# Editing a minibinder against dTTP/UTP pyrophosphatase

The target is dTTP/UTP pyrophosphatase from Atopobiaceae.

Target sequence: MILASQSPRRLELIASLGITPQVIPADIDESRKPNETPLALVKRLAQEKAIAVCRHLMSDAQAAEKNNEIVIAADTIVWTKDGTVFGKPKDPEDAKRMLRELSGKTHFVSTGVALRRFKAFASSSPKGAPSVIAVSFVQTTEVTFYQLSEDEIAAYVASGETSDKAGAYGIQGQGRFLVQEIKGDYENVVGLPVSLLARELVKFTGNHNYLECALEGHAS

Starting binder: GYYLDRLEEILENFENADEATRKEIVDLAQKLIDEAKEKIKEQKAAGKDTKVLEEMAQVMKEFKRVLSYADFDDLEEQVEEFINLVKNFREALN

The predicted pose of the binder on its target:
């Protein structure tokens, strides 16, 4: 199994399923397209990451050894009902701006997940282009912040925790104190909806061990 | 066979697919898998190499599984691959 992500949080989350993946990062253009909805964006980015890793595997001299490997890719966005998508803050002032915009409101965290089976030999293309057996899905969690004072925002930004996180916060760390409530999956906000992923892996593979091993706590 | 023509027709017009189309494709894919199993059995009895046909049948099983539930935009990405697999089966099954 291959994880198309460098995120330590996603690696820890997938390990909770009893999966020890090979990590192969994807480098793609993450720009939003004109008129693209937040949900379409996050789904597309997850799909493109999986495709990029499969293209990399096909170009490797050892492509045959990876035949039938499942590539798991994910992308996570923070967004509001007006269609604004929040990326990683550029600097601490940008982080403060984002937290002011999210303060006292409900926003959405969506994770797109792509599952793609790499096929080294079953290509219909004359050039041996990567064969596709693929699905994707999106999980959305509603997150409600307390009304935040400027002092609270400044203290959280000063922690340095905001700099690498969409929407300038992380729910696992000190950002837990910003959150009044959620509706939906907590791990989805962390970066990977592993409870749904286990069930999607069963559907994708027909192998019930993905769920049964996760429930027992065994490595698969 | 007759179901191969129908399967290829549906795939060539997949942009208009709906849930009734999904059910029909899954049923036709199963018929193709069943016919492939019978052809593999026949070729083994005749002492022929069945490795390629077995691999094709396995890929069709994997497509059938995904066809049964995946979003139509995911399926559209795979349609050309599936059409070519059906054409290869047509040749292999006579």
């Amino acid at each position: 199994m291959i994880l198309a992500s460098q995120s330590p949080r996603r690696l820890e989350l997938i390990a909770s399923l009893g999966i020890t993946p090979q990590v192969i990062p994807a480098d793609i253009d993450e720009s939003r397209k004109p008129n693209e909805t937040p949900l379409a964006l996050v789904k597309r980015l997850a799909q493109e990451k999986a495709i990029a890793v499969c293209r990399h595997l096909m170009s490797d001299a050892q492509a045959a050894e990876k035949n039938n490997e499942i590539v798991i890719a994910a992308d996570t966005i923070v967004w509001t009902k007006d269609g604004t998508v929040f990326g990683k803050p550029k600097d601490p002032e940008d982080a403060k701006r984002m937290l002011r915009e999210l303060s006292g409101k409900t926003h959405f965290v969506s994770t797109g997940v792509a599952l793609r089976r790499f096929k080294a030999f079953a290509s219909s293309s004359p050039k041996g282009a990567p064969s596709v057996i693929a699905v994707s899905f999106v999980q959305t969690t509603e997150v409600t912040f307390y009304q935040l004072s400027e002092d609270e925002i400044a203290a959280y930004v000063a922690s340095g925790e905001t700099s690498d996180k969409a929407g300038a916060y992380g729910i696992q760390g000190q950002g837990r104190f910003l959150v009044q409530e959620i509706k939906g999956d907590y791990e989805n906000v962390v970066g990977l909806p592993v409870s749904l992923l286990a069930r999607e892996l069963v559907k994708f593979t027909g192998n019930h061990n993905y769920l049964e091993c996760a429930l027992e706590g065994h490595a698969s | 066979g007759y179901y191969l023509d129908r399967l290829e027709e549906i795939l060539e017009n997949f942009e208009n697919a709906d849930e009734a189309t999904r059910k029909e494709i899954v049923d036709l894919a199963q018929k193709l898998i069943d016919e492939a199993k019978e052809k593999i059995k026949e070729q083994k009895a005749a002492g022929k190499d069945t490795k390629v046909l077995e691999e094709m049948a396995q890929v069709m099983k994997e497509f059938k599984r995904v066809l049964s539930y995946a979003d139509f935009d995911d399926l559209e990405e795979q349609v050309e691959e599936f059409i070519n697999l059906v054409k290869n089966f047509r040749e292999a099954l006579n």

Every structure and every effect on binding described here is computed, not measured.

## Tyr69Gln/Asp73Leu/Glu77Gln

Problem: Binder Tyr69, in helix 3, rests against target Val135 and Lys203 and hydrogen-bonds to the Phe204 backbone. In binder helix 4, Asp73 has no regular partner and Glu77 grazes target Ile51 and Arg116. What happens when all three change?

Solution: The variant ranks far worse, and no reliable placement emerges. Losing the aromatic ring may matter, but the edits cannot be judged separately.

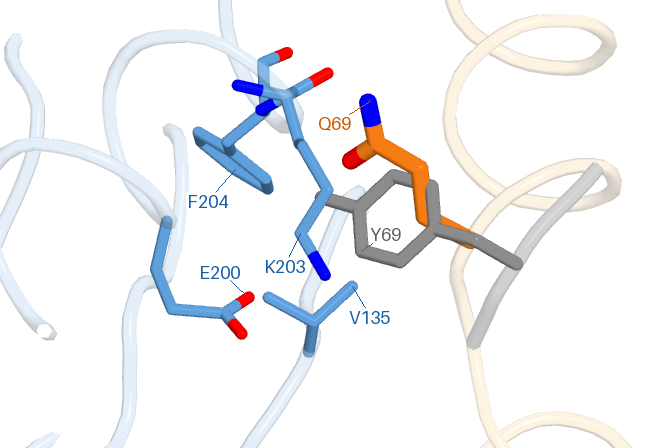
Tyr69Gln overlaid on the earlier pose near target Val135, Lys203 and Phe204, with the old side chain gray, the new one orange and target residues blue. These views use one predicted model apiece and draw its polar contacts as dashes; a bond that most other predictions lack is treated as absent in the text.

## Glu62Trp

Problem: Binder Glu62, in helix 3, lies against target Arg117 and Ile133 and forms a salt bridge with Lys119. How does a large aromatic side chain compare?

Solution: The ranking is essentially unchanged, so Glu62 stays. Tryptophan contacts target Asn68, Arg117 and Ile133, and the added packing may offset the lost salt bridge.

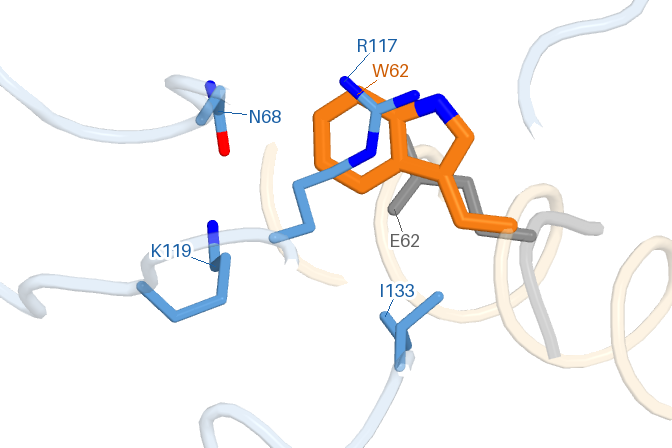
Glu62Trp with target Asn68, Arg117, Lys119 and Ile133.

## Phe63Ile/Asp71Gln/Glu77Gln

Problem: Binder Phe63, in helix 3, covers target Val132 and Ile133; loop residue Asp71 pairs with target Lys43; Glu77 skims target Arg116. What follows from removing a ring and two charges?

Solution: The calculation strongly disfavors this variant. Ile63 finds no lasting contact, and binder Val66 leaves target Val135. Gln71 hydrogen-bonds to target Lys43, while Gln77 hydrogen-bonds to Arg116 and touches Ile133. Neutral amides may suit these basic partners less than acids do, though no edit is isolated.

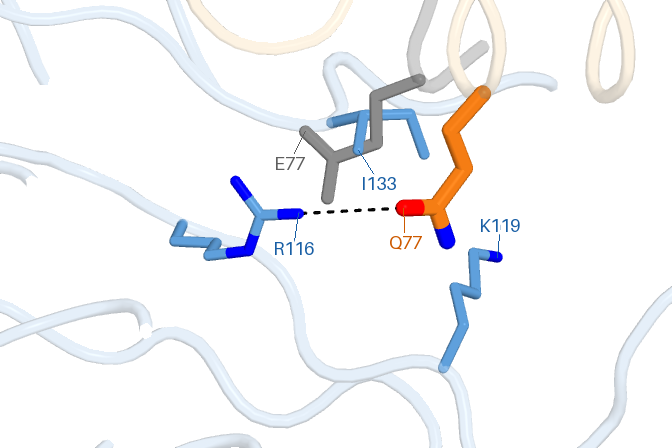
Glu77Gln, with the old binder overlaid on the new pose, near target Arg116, Lys119 and Ile133.

## Phe63His/Asp74Glu/Gln78Tyr

Problem: Binder Phe63 meets target Val132 and Ile133. In helix 4, Asp74 hydrogen-bonds to target Gln47 and Ser136, and Gln78 to the Ala134 backbone. How does reshaping all three play out?

Solution: Binding is predicted to be greatly impaired, with no dependable docking. Hydrogen bonds need precise geometry, which the larger side chains at 74 and 78 may disrupt.

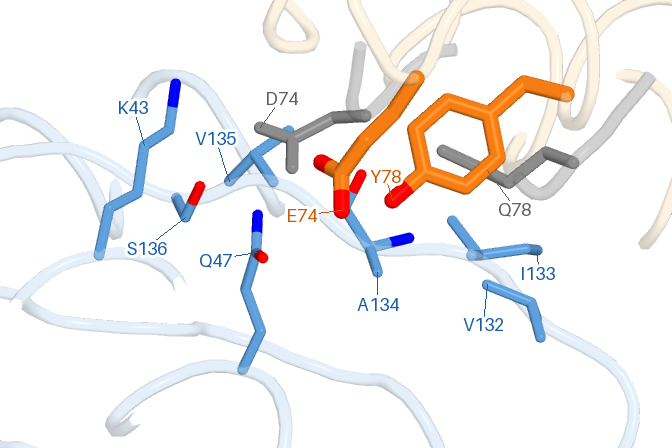
Asp74Glu/Gln78Tyr overlaid on the earlier pose near target Gln47, Ala134 and Ser136.

## Val59Thr

Problem: Binder Val59, in helix 3, only brushes target Lys119 and Ile133. What does swapping a methyl for a hydroxyl do?

Solution: The variant ranks better and becomes the best design so far. Thr59 nestles against target Lys119 and hydrogen-bonds to it; binder Glu55 also reaches target Asn67, and Val66 reaches Ile133. Threonine probably helps by offering the lysine a polar partner while keeping valine's shape.

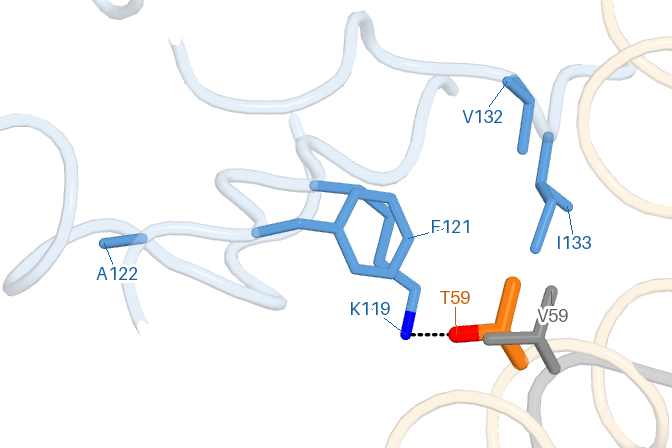
Val59Thr with target Lys119, Phe121 and Ile133.

## Gly1Ser

Problem: Gly1, at the binder's tip, has no regular target contact. Does serine make a difference?

Solution: The calculation has no real preference, and Gly1 stays. Ser1 is equally unengaged, so it offers no direct explanation for new contacts elsewhere, such as binder Met56 with target Phe121.

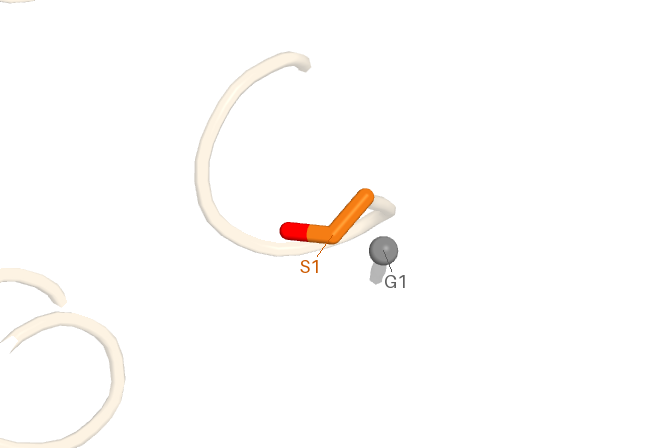
Gly1Ser, with no target residue near enough to draw.

## Tyr69Phe/Ala70Glu/Asp74Trp

Problem: Binder Tyr69 hydrogen-bonds to the target's Phe204 backbone, and loop residue Ala70 skims target Val135. Asp74 engages target Lys43, Gln47 and Ser136. How does this trio of edits fare?

Solution: It ranks far worse than the best design so far. The binder shifts: Phe69 retains only target Lys203, Glu70 approaches target Glu200, and Trp74 trades its polar network for a hydrogen bond to the Ala134 backbone. Lost hydrogen bonds and repulsion between acids could both contribute.

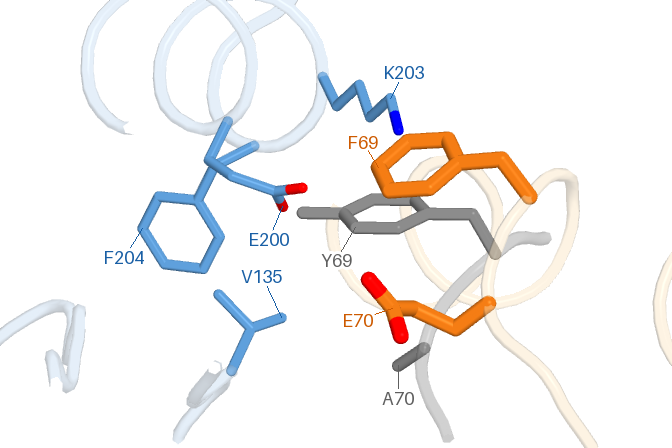
Tyr69Phe/Ala70Glu with target Val135, Glu200, Lys203 and Phe204.

## Arg65His

Problem: Binder Arg65, in helix 3, stretches across target Lys203, Phe204, Thr205 and Gly206, where a helix ends. How does histidine compare?

Solution: The edit is predicted to impair binding. His65 hydrogen-bonds to the target's Lys203 backbone but loses the broad packing, suggesting that arginine's reach matters.

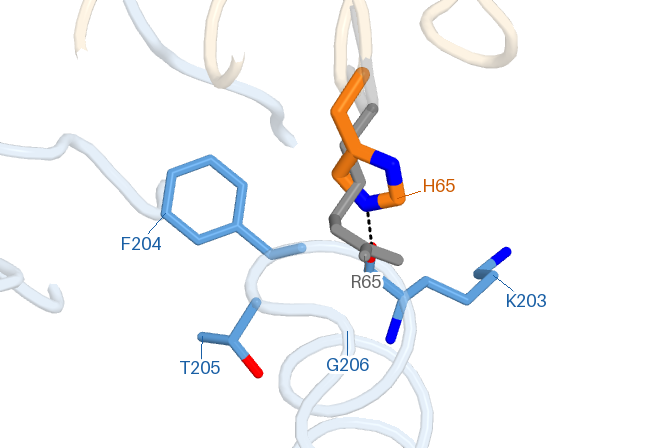
Arg65His with target Lys203, Phe204, Thr205 and Gly206.

## Glu55Lys/Ala70Ser/Asp71Asn

Problem: Binder Glu55, in helix 3, hydrogen-bonds to target Asn67 and pairs with Lys119. Ala70 grazes target Val135, and Asp71 pairs with target Lys43. What does a more positive binder do?

Solution: The calculation disfavors it. The binder docks differently, with Lys55 unengaged and Ser70 and Asn71 only skimming the target's strand. Giving up two salt bridges to lysines is a plausible cause.

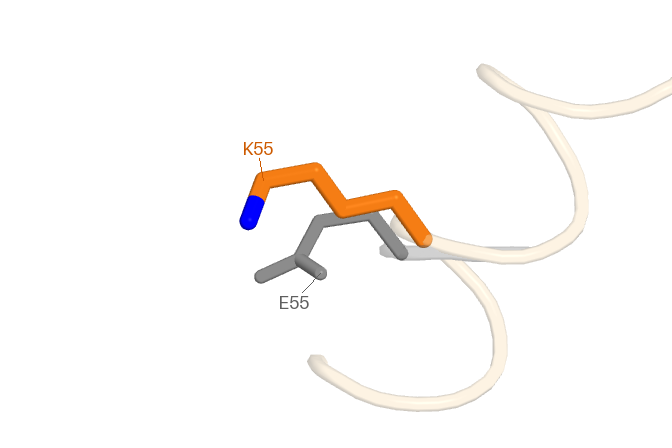
Glu55Lys, with the old binder overlaid on the new pose and no target residue near enough to draw.

## Val52Leu/Thr59Met/Glu77His

Problem: Binder Val52, in helix 3, has no settled partner, Thr59 hydrogen-bonds to target Lys119, and Glu77 brushes target Gln47. What do bulkier residues bring?

Solution: This variant ranks worse. Leu52 and His77 add no contact. Met59 touches target Lys119, Ser131 and Ile133 without the hydrogen bond, and binder Glu55 and Glu62 lose their salt bridges to Lys119. That lysine seems to prefer polar company.

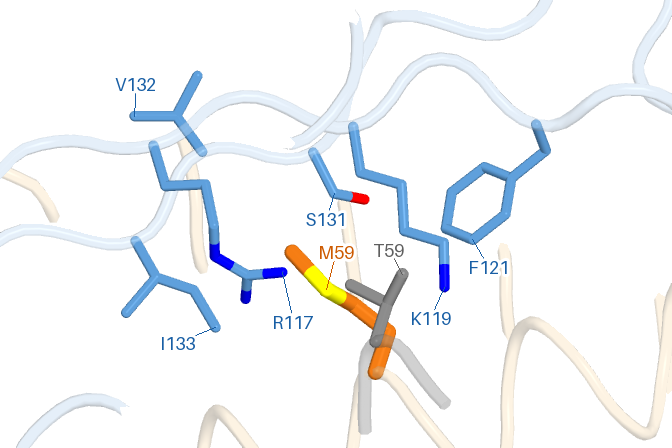
Thr59Met with target Lys119, Ser131 and Ile133.

## Arg65Asp

Problem: Binder Arg65 spans target Lys203 through Gly206. What does a short acid do beside that lysine?

Solution: A large loss in binding is predicted. Asp65 holds no contact, and binder Tyr69 loses its packing against target Phe204. As with histidine, insufficient reach is a likely reason, and the reversed charge may add to it.

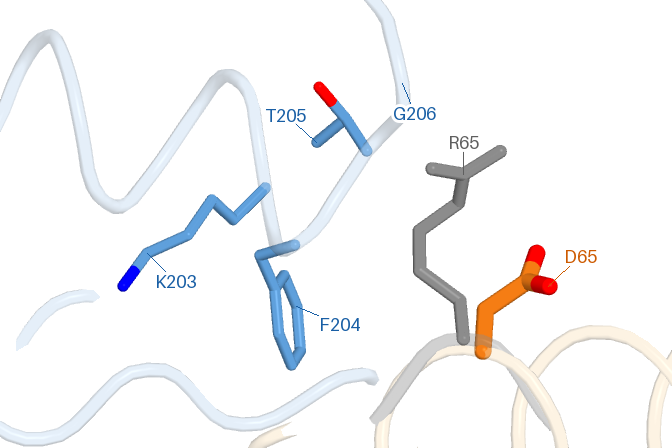
Arg65Asp with target Lys203, Phe204, Thr205 and Gly206.

## Asp27Glu/Phe63Ile/Glu76Lys

Problem: Binder Asp27, in helix 2, and Glu76, in helix 4, have no regular target partners. Phe63 now only grazes target Ile133. Where does this combination land?

Solution: It ranks far better and becomes the best design so far. Ile63 fits against target Ile133, while Glu27 and Lys76 remain unengaged. Binder Met56 and Thr59 gain target Phe121, though Glu55 loses Asn67 and Lys119. Closer hydrophobic packing may explain the gain, but Phe63Ile also appeared in a strongly disfavored variant, so it cannot take sole credit.

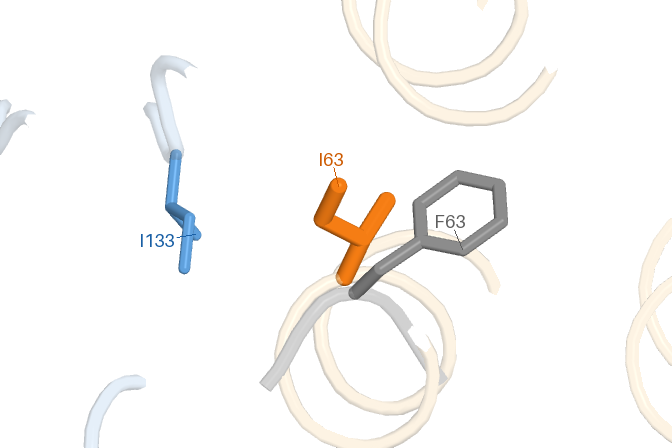
Phe63Ile with target Ile133.

## Ala92Ile

Problem: Binder Ala92, late in helix 4, has no consistent target contact. Does a larger hydrophobic residue matter?

Solution: Predicted binding is about the same, and Ala92 stays. Ile92 also finds no partner. A salt bridge appears between binder Glu91 and target Lys127 without evident benefit.

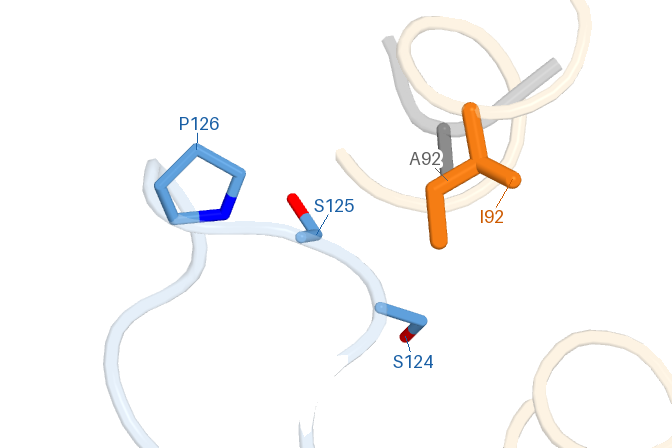
Ala92Ile with target Ser124, Ser125 and Pro126.

## Gln78Arg

Problem: Binder Gln78 lies along target Ile133 and hydrogen-bonds to the backbone of Val132 and Ala134. How does arginine fare on this strand?

Solution: The edit is disfavored by the calculation. Arg78 still touches target Ala134 but loses the hydrogen bonds and approaches target Arg116. An amide can both donate and accept hydrogen bonds, which probably suits the backbone better, and it avoids charge repulsion.

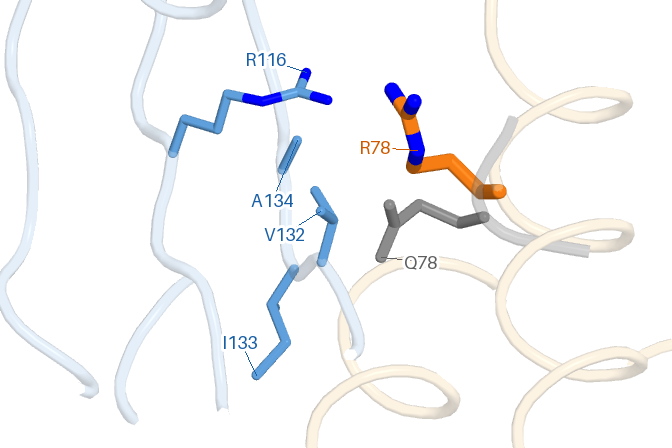
Gln78Arg with target Arg116, Val132, Ile133 and Ala134.

## Met56Phe/Asp74Asn/Glu81Leu

Problem: Binder Met56, in helix 3, leans on target Phe121. Asp74 hydrogen-bonds to target Gln47 and Ser136, and Glu81, in helix 4, to the Val132 backbone. What comes of adding a ring and removing two acids?

Solution: The variant ranks far worse. Phe56 keeps target Phe121, and Asn74 keeps Ser136 but loses Gln47. Leu81 only grazes target Val132, and binder Thr59 loses its hydrogen bond to Lys119. The thinner polar network is a likely cause.

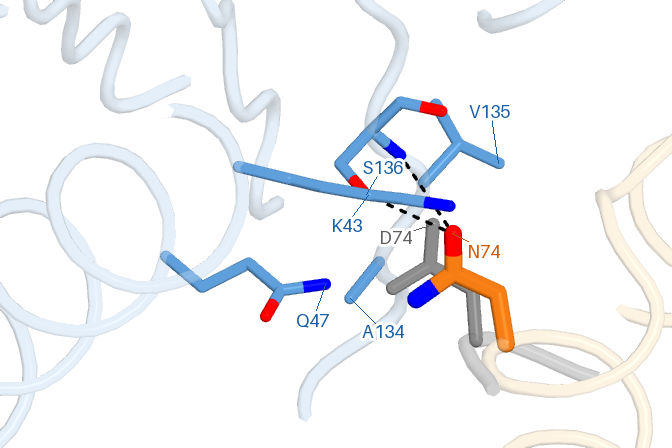
Asp74Asn with target Lys43, Gln47, Val135 and Ser136.

## What the target wants

The best design overall carries Asp27Glu/Val59Thr/Phe63Ile/Glu76Lys. It ranks far better than the start, and its interface is predicted with confidence.

Final binder: GYYLDRLEEILENFENADEATRKEIVELAQKLIDEAKEKIKEQKAAGKDTKVLEEMAQTMKEIKRVLSYADFDDLKEQVEEFINLVKNFREALN

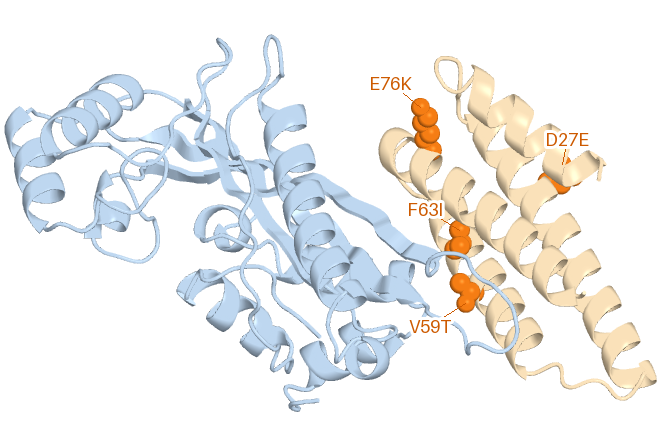
The final complex, with the target pale blue, the binder pale orange and side chains that differ from the start as orange spheres.

On binder helix 3, the predictions favor a small hydrogen-bonding residue at 59 for target Lys119 and a long arginine at 65 across target Lys203 through Gly206. Binder Met56, Ile63, Val66 and Tyr69 supply hydrophobic contact with target Phe121, Ile133, Val135 and Phe204, the tyrosine adding a backbone hydrogen bond. Position 62 accepts glutamate or tryptophan.

Along the binder's loop and helix 4, the favored side chains are polar. Asp71, Asp73, Asp74 and Glu77 face target Lys43, Gln47, Arg116 and Ser136, while Gln78 and Glu81 hydrogen-bond to the target's strand backbone. Among these, only Gln78 is tested alone.

The predictions argue against histidine or aspartate at binder position 65, arginine at 78, and combinations that replace Tyr69, Asp71 or Asp74.